# Nanobody mutations against a DUF2314 domain-containing protein

The target is a DUF2314 domain-containing protein from Pseudomonadota.

Target sequence: MVKYELDNGEEMHADAPETFYLPPLDVRNNIKPEDTVKLVFRIEHDNGFDVERMWVDVKSVTSTGYIGILDNDPYCTEELKSGEVIEFEPKHVIQIYEV

Starting nanobody, numbered sequentially along the chain: QVQLVESGGGSVQAGGSLRLSCAASGNILSLRAMGWFRQGPGKEREGVASIRTRTGGTYYTDSVKGRFTISQDNAKNTIYLQMNSLKPEDTAMYFCAGATSIFGREIPEEEVTYWGRGTQVTVSS

Predicted complex (target, then binder):
């Protein structure tokens, strides 16, 4: 299995407050099943890592966050594919798909 | 309720191309994935290709990769299957399928919510 981590969107904002934004915390705390959200994946490989912004389809709300299903195949690897179960927290959410 | 209507089937020589269309109507915002299944003579129905309606993410079964392309036109609520380099083994009834939830990489047949009536594709050698 390929190793990956989710980057913290709140830290990304803190590091670049004039250029990186994410939804307000109260919006990120109110994500519901069947919403689609974008997360920042940091994916390890031979020469370091690649960062990809990918969609996740939310399936359930947990006591600490959310469980969802990866919607996209990463560009940088064949070892992480759409359909993978992804656990995440409000801090990881950088975008919510608007119907 | 969602209605799915396929078109574009027909007969073609091996090596040829066909383009299938599936137009969706009704409560189309409920669709999270759409795709194509096929059933050849004496065979079980199998998934061919699918597309995630919100993101455009695609999936293909191995036997069609590089030959078939699924796409969507959100303005017309329609998906397409461009079938190139057709083989006699591609002969089948092709069904449009719609799902209201996403549970994995492909759409399992048991999770399809809406089916089209099917369109026949016949590839002669």
């Amino acid at each position: 299995m390929v190793k990956y981590e989710l980057d913290n969107g709140e830290e990304m904002h803190a590091d670049a407050p004039e250029t990186f934004y994410l939804p307000p915390l109260d919006v990120r705390n109110n994500i519901k099943p069947e919403d689609t959200v974008k997360l920042v994946f940091r994916i390890e490989h031979d020469n370091g890592f690649d960062v990809e912004r990918m969609w996740v389809d939310v399936k359930s709300v947990t006591s600490t966050g959310y469980i969802g299903i990866l919607d996209n195949d990463p560009y940088c690897t064949e070892e992480l594919k759409s359909g993978e179960v992804i656990e995440f927290e409000p801090k990881h959410v950088i975008q919510i798909y608007e119907v | 309720q969602v209605q799915l209507v396929e078109s574009g089937g027909g007969s073609v020589q091996a090596g040829g191309s066909l383009r299938l269309s599936c137009a969706a109507s009704g409560n189309i915002l409920s669709l999270r994935a759409m795709g194509w299944f096929r059933q050849g003579p004496g065979k079980e129905r199998e998934g061919v290709a699918s597309i995630r309606t919100r993101t455009g993410g695609t999936y293909y079964t191995d036997s069609v990769k590089g030959r078939f392309t699924i796409s969507q036109d959100n303005a017309k609520n329609t998906i397409y299957l461009q079938m190139n380099s057709l083989k006699p083994e591609d002969t089948a009834m092709y069904f449009c399928a719609g799902a209201t939830s996403i549970f994995g990489r492909e759409i399992p047949e048991e999770e399809v919510t809406y089916w089209g009536r099917g369109t026949q594709v016949t590839v002669s050698s």

All structures and binding effects here are computational predictions, not experimental measurements.

## CDR3 and CDR2 at the target surface

Round 1. In the binder's CDR3, G104 lightly brushes target I69 and G83. What does G104→I do?

Prediction: The variant binds much more weakly than its parent, the starting design, and has no reliable modelled pose. Glycine may allow a close approach or backbone turn that a branched side chain prevents. The mutation is dropped.

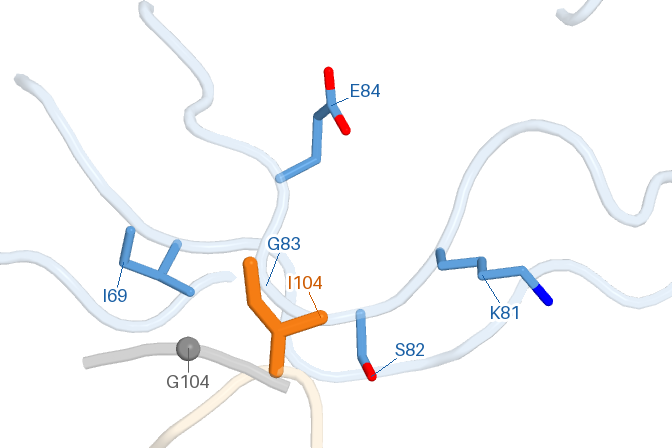
G104→I overlaid on the parent's pose near target I69, K81, S82, G83 and E84, with the old side chain gray, the new one orange and target residues blue. In every panel, a dashed line is a polar contact in that particular model; some don't hold up in repeat predictions, and the text doesn't count them.

Round 2. Binder R52, in CDR2, rests against target D71, forming a salt bridge and a hydrogen bond to its backbone. How does R52→Y fare?

Prediction: The mutation is computed to be strongly unfavorable and is discarded. No dependable pose emerges. A rigid, neutral ring is probably a poor substitute for arginine's flexible reach and hydrogen-bond donors beside an acidic loop.

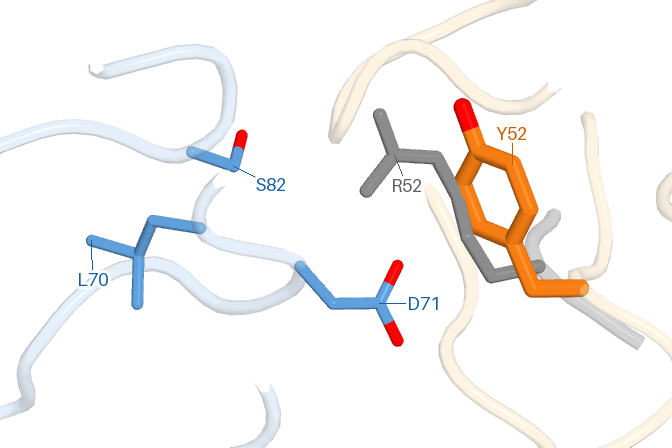
R52→Y with target L70, D71 and S82.

Round 3. Binder R105, in CDR3, forms a salt bridge with target D73, hydrogen-bonds to S82, and packs against S82 and the like-charged K81. What follows from R105→K?

Prediction: Lysine is predicted to impair binding, so arginine stays. The pose becomes uncertain. Since the charge is preserved, arginine's broad guanidinium group, able to engage several partners at once, probably matters.

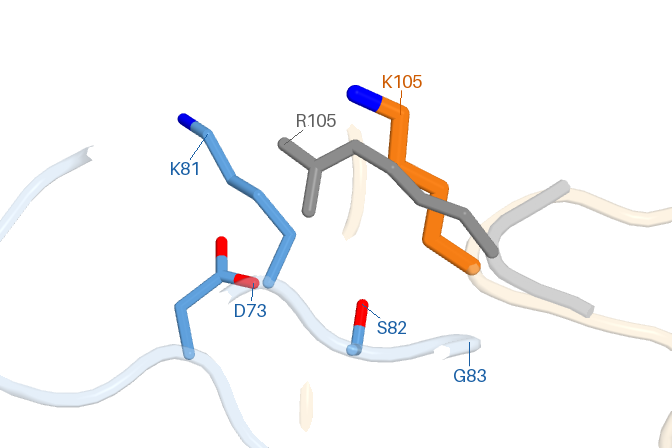
R105→K with target D73, K81, S82 and G83.

## CDR1 and the contacts around target D71

Round 4. Binder L29, in CDR1, has no persistent contact, while T55, in CDR2, packs against target W55 and D71 and hydrogen-bonds to D71. What happens with L29→P and T55→S together?

Prediction: The pair is predicted to bind more tightly and becomes the parent. P29 packs against target V99. S55 keeps threonine's contacts, adding packing with target N72 and a hydrogen bond to the D71 backbone. Binder R54 gains packing on target T36, while R52 loses its bond to the D71 backbone. This round cannot divide the credit between the mutations.

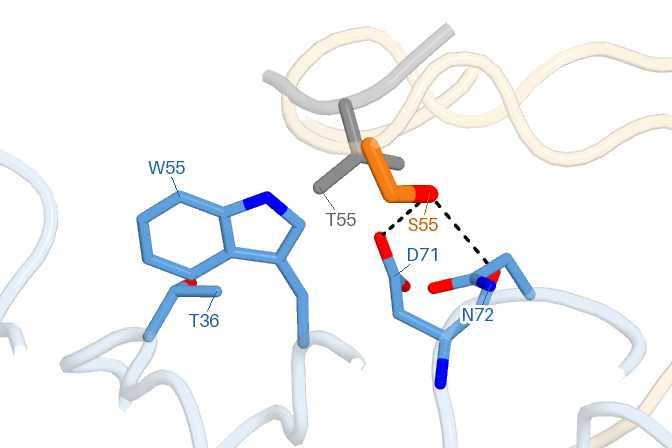
T55→S with target T36, W55, D71 and N72.

Round 5. Binder R52 still packs and forms a salt bridge with target D71, and F103, in CDR3, grazes target K59 and I69. How do R52→Y and F103→W fare together?

Prediction: Much weaker binding is expected, and neither is kept. The complex has no trustworthy pose. Tyrosine alone was very unfavorable in round 2, so tryptophan's effect remains unknown.

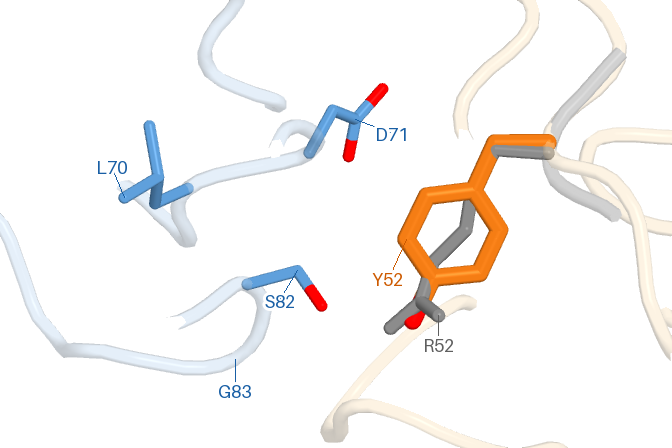
R52→Y with target L70, D71, S82 and G83.

Round 6. Binder T58, in CDR2, makes only glancing contact with target D73. What does T58→I do?

Prediction: It is predicted to improve binding and is carried forward. Isoleucine touches D73 just as lightly, so the contacts do not explain the gain.

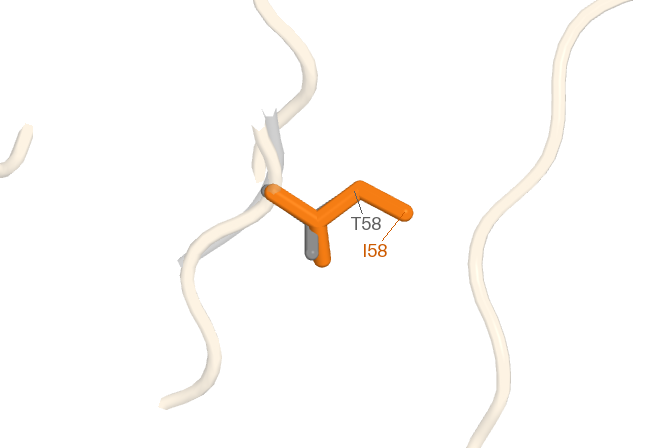
T58→I, with no target residue close enough to draw.

Round 7. Binder G57, in CDR2, skims target D71 and N72. What is the effect of G57→S?

Prediction: The variant is predicted to bind more weakly and is set aside. Serine only brushes target D71, N72 and D73. Binder S55 gains a backbone hydrogen bond to D71 but stops packing on N72, and the bonds from binder I102 to target K59 and binder R105 to target S82 disappear. These scattered changes suggest a shift in how the nanobody sits.

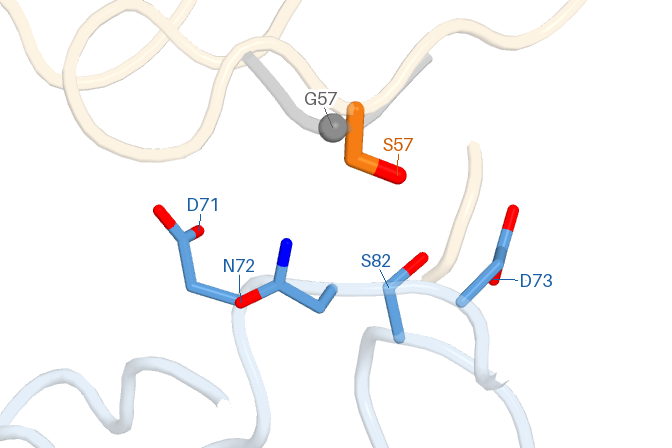
G57→S with target D71, N72, D73 and S82.

Round 8. Binder G104 now just touches target G83. How does G104→L compare?

Prediction: Leucine is computed to be highly unfavorable, and glycine remains. As with isoleucine, no convincing pose is found. Moving the branch farther from the backbone does not help, consistent with a need for little bulk or for glycine's flexibility.

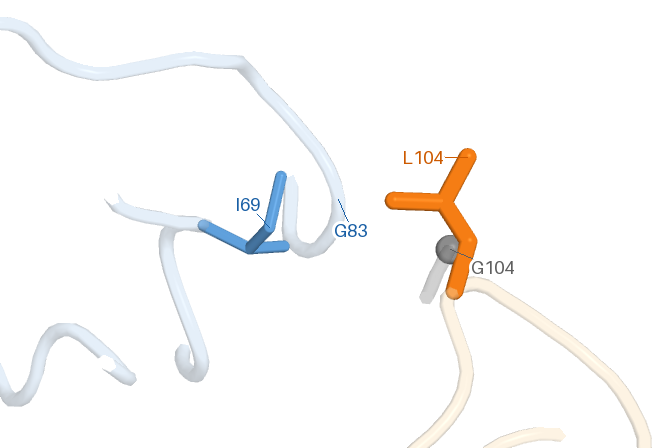
G104→L with target I69 and G83.

Round 9. Binder P29 packs against target V99. What happens on reversing it with P29→L?

Prediction: The reversal is predicted to impair binding, so proline stays. Leucine makes no lasting contact. This isolates a benefit of proline, which may shape CDR1 so that its nonpolar ring meets the valine.

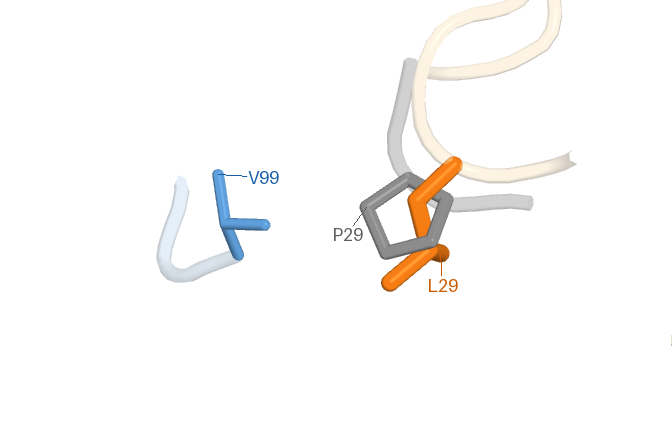
P29→L with target V99.

Round 10. Binder S55 packs on target W55, D71 and N72 and hydrogen-bonds to D71. Binder R105 pairs with target D73, packs on K81 and hydrogen-bonds to S82. What do S55→T and R105→N do together?

Prediction: The double mutant is predicted to bind far more weakly and is dropped. Its pose is unresolved. Short, neutral asparagine cannot form arginine's salt bridge, a plausible cause, but neither mutation is isolated.

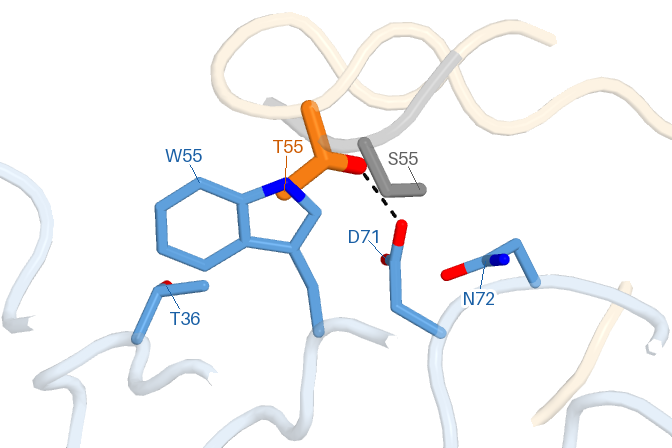
S55→T with target T36, W55, D71 and N72.

Round 11. Binder G57 still lies lightly against target D71 and N72. What about G57→I?

Prediction: Binding is predicted to be greatly impaired, and the parent is retained. There is no reliable pose. A bulky hydrocarbon probably suits this polar target loop poorly.

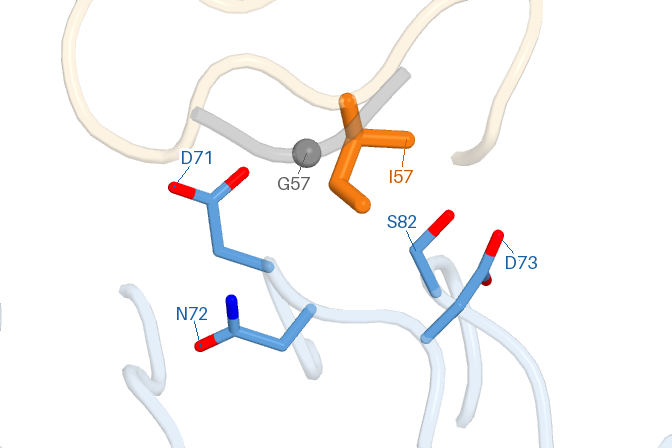
G57→I with target D71, N72, D73 and S82.

## The loops facing target K59 and D73

Round 12. The backbone of binder I102, in CDR3, hydrogen-bonds to target K59. What does I102→L do?

Prediction: The swap is computed to be strongly unfavorable and is not kept. Leucine has no stable contact, and binder R105 loses its bond to target S82. The two side chains are isomers, so isoleucine's branching next to the backbone may help position the loop.

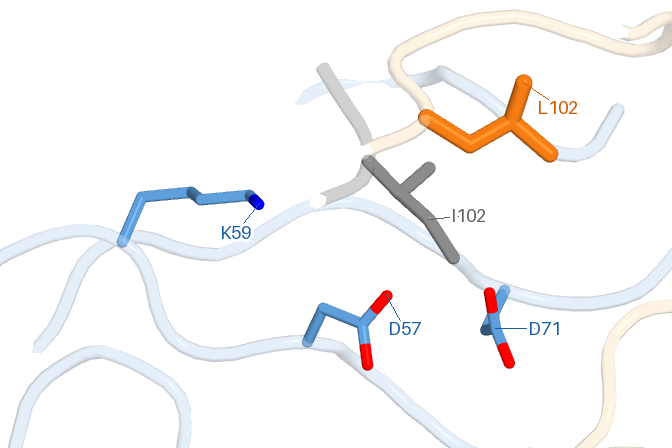
I102→L with target D57, K59 and D71.

Round 13. Binder F103 sits in faint contact with target K59 and I69. How does F103→Y fare?

Prediction: Tyrosine is predicted to improve binding, and this variant becomes the parent. Y103 packs against target K59, while binder R52 trades its salt bridge with target D71 for a hydrogen bond to S82. An aromatic ring with a polar tip plausibly suits lysine's long, charged side chain.

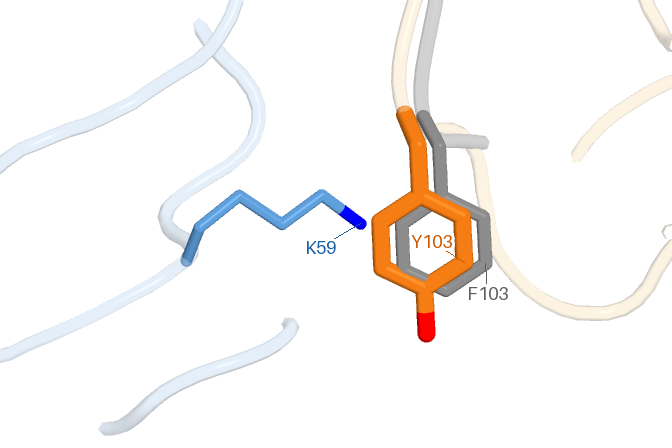
F103→Y with target K59.

Round 14. Binder G57 continues to graze target D71 and N72. What does G57→S do in this parent?

Prediction: Much weaker binding is computed, so glycine stays. Serine hydrogen-bonds to the target D73 backbone, and the binder S55 backbone bonds to D71. Binder R52 regains its D71 salt bridge and packs on target S82, but loses hydrogen bonds to S82 and the D71 backbone. New hydrogen bonds need not mean a net gain.

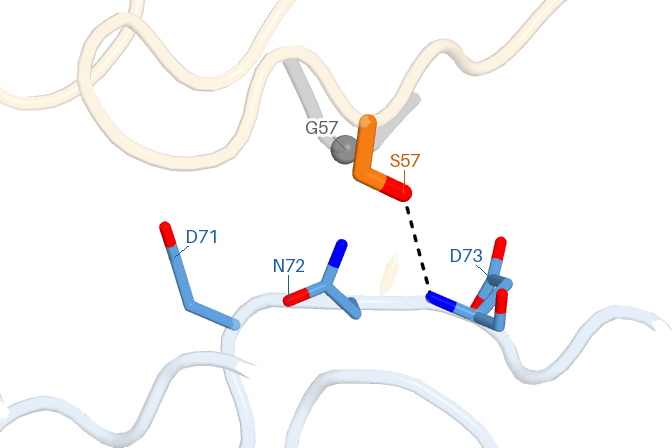
G57→S with target D71, N72 and D73.

Round 15. Binder I102 still reaches target K59 through its backbone. What is the effect of I102→A?

Prediction: Alanine is predicted to bind more weakly and is discarded. It makes no persistent contact. Binder R52 and R105 lose their bonds to target S82, R52 exchanges its D71 backbone bond for the salt bridge, and Y103 packs on target I69. Both replacements at position 102 lose the K59 bond, suggesting that isoleucine holds the backbone in place.

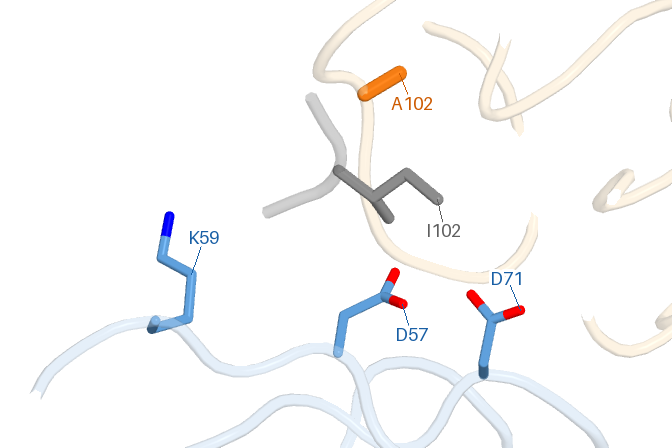
I102→A with target D57, K59 and D71.

Round 16. Binder S101, in CDR3, only brushes target E34 and K59. What follows from S101→M?

Prediction: The mutation is computed to be very unfavorable, and serine is retained. Methionine finds no steady partner. Binder R52 recovers its salt bridge with target D71, but both R52 and R105 lose their bonds to target S82. A long nonpolar side chain near these charges may displace CDR3.

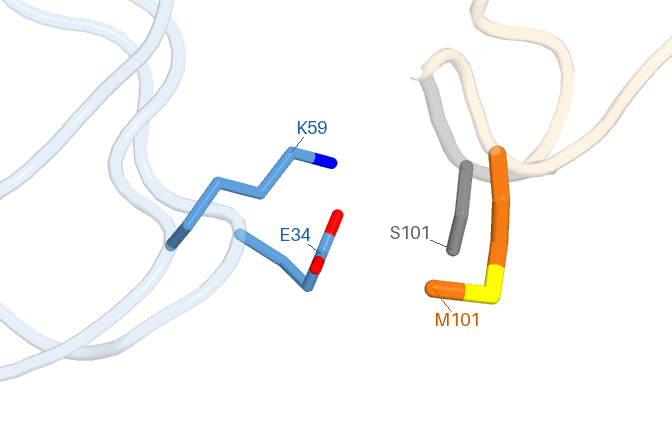
S101→M with target E34 and K59.

Round 17. Binder G57 remains at the edge of target D71 and N72. How does G57→Y fare?

Prediction: The variant is expected to bind far more weakly and is dropped. No credible pose is obtained, perhaps because the ring is too large for the space beside this loop.

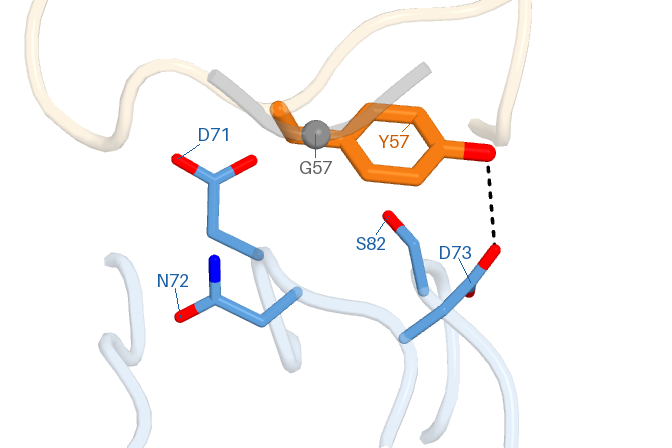
G57→Y with target D71, N72, D73 and S82.

Round 18. With binder G57 again skimming target D71 and N72, what does G57→T do?

Prediction: Computed binding is essentially unchanged, and the parent stays. Threonine hydrogen-bonds to the target D71 backbone and packs on N72 and D73. Binder R52 rearranges as in round 14, and S55 gains a backbone bond to D71 but stops packing on target W55. Gains may offset losses. Size alone cannot explain this position, since the smaller serine fares worse.

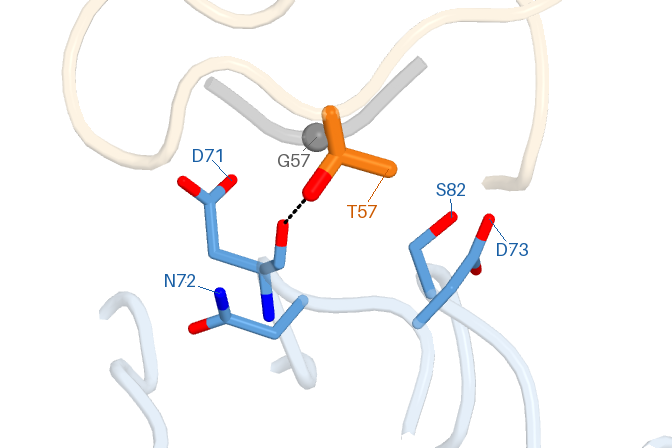
G57→T with target D71, N72, D73 and S82.

## What this target wants from a binder

The best design comes from round 13 and carries L29→P, T55→S, T58→I and F103→Y. It is predicted to bind much more tightly than the start, with moderate confidence in the modelled interface.

Final sequence: QVQLVESGGGSVQAGGSLRLSCAASGNIPSLRAMGWFRQGPGKEREGVASIRTRSGGIYYTDSVKGRFTISQDNAKNTIYLQMNSLKPEDTAMYFCAGATSIYGREIPEEEVTYWGRGTQVTVSS

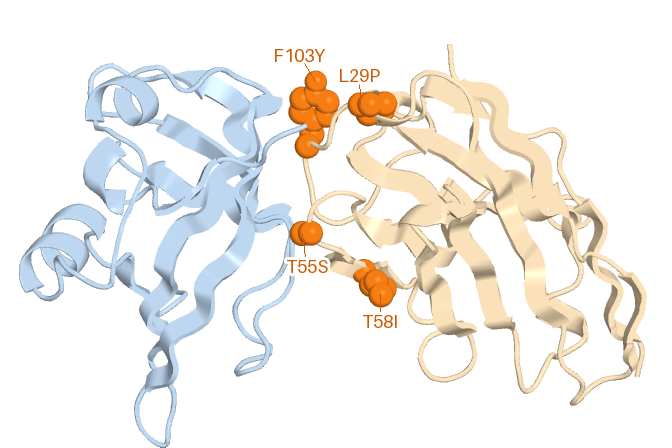
The final complex, with the target pale blue, the binder pale orange and side chains that differ from the start as orange spheres.

The predictions favor arginines facing this largely acidic surface. Binder R105 spans target D73, K81 and S82, where even lysine falls short. Binder R52 hydrogen-bonds to target S82 and the D71 backbone, and its salt bridge appears dispensable. Binder R32 pairs with target E34 and D57, and R54 contacts target T36 and Y97, though neither arginine was varied.

Around them, the models favor proline at binder position 29 against target V99, isoleucine at 102 to support the backbone bond to target K59, and tyrosine at 103 to pack on that lysine. Serine at 55 offers a small hydrogen-bonding side chain to target D71, although its benefit was never isolated. Isoleucine at 58 is favored without an evident contact.

The predictions argue against tyrosine at binder position 52, methionine at 101 and bulky aliphatic side chains in place of G104. At 57 they favor glycine or threonine over serine, isoleucine or tyrosine. A position that hardly touches this target is not necessarily free to take a larger side chain.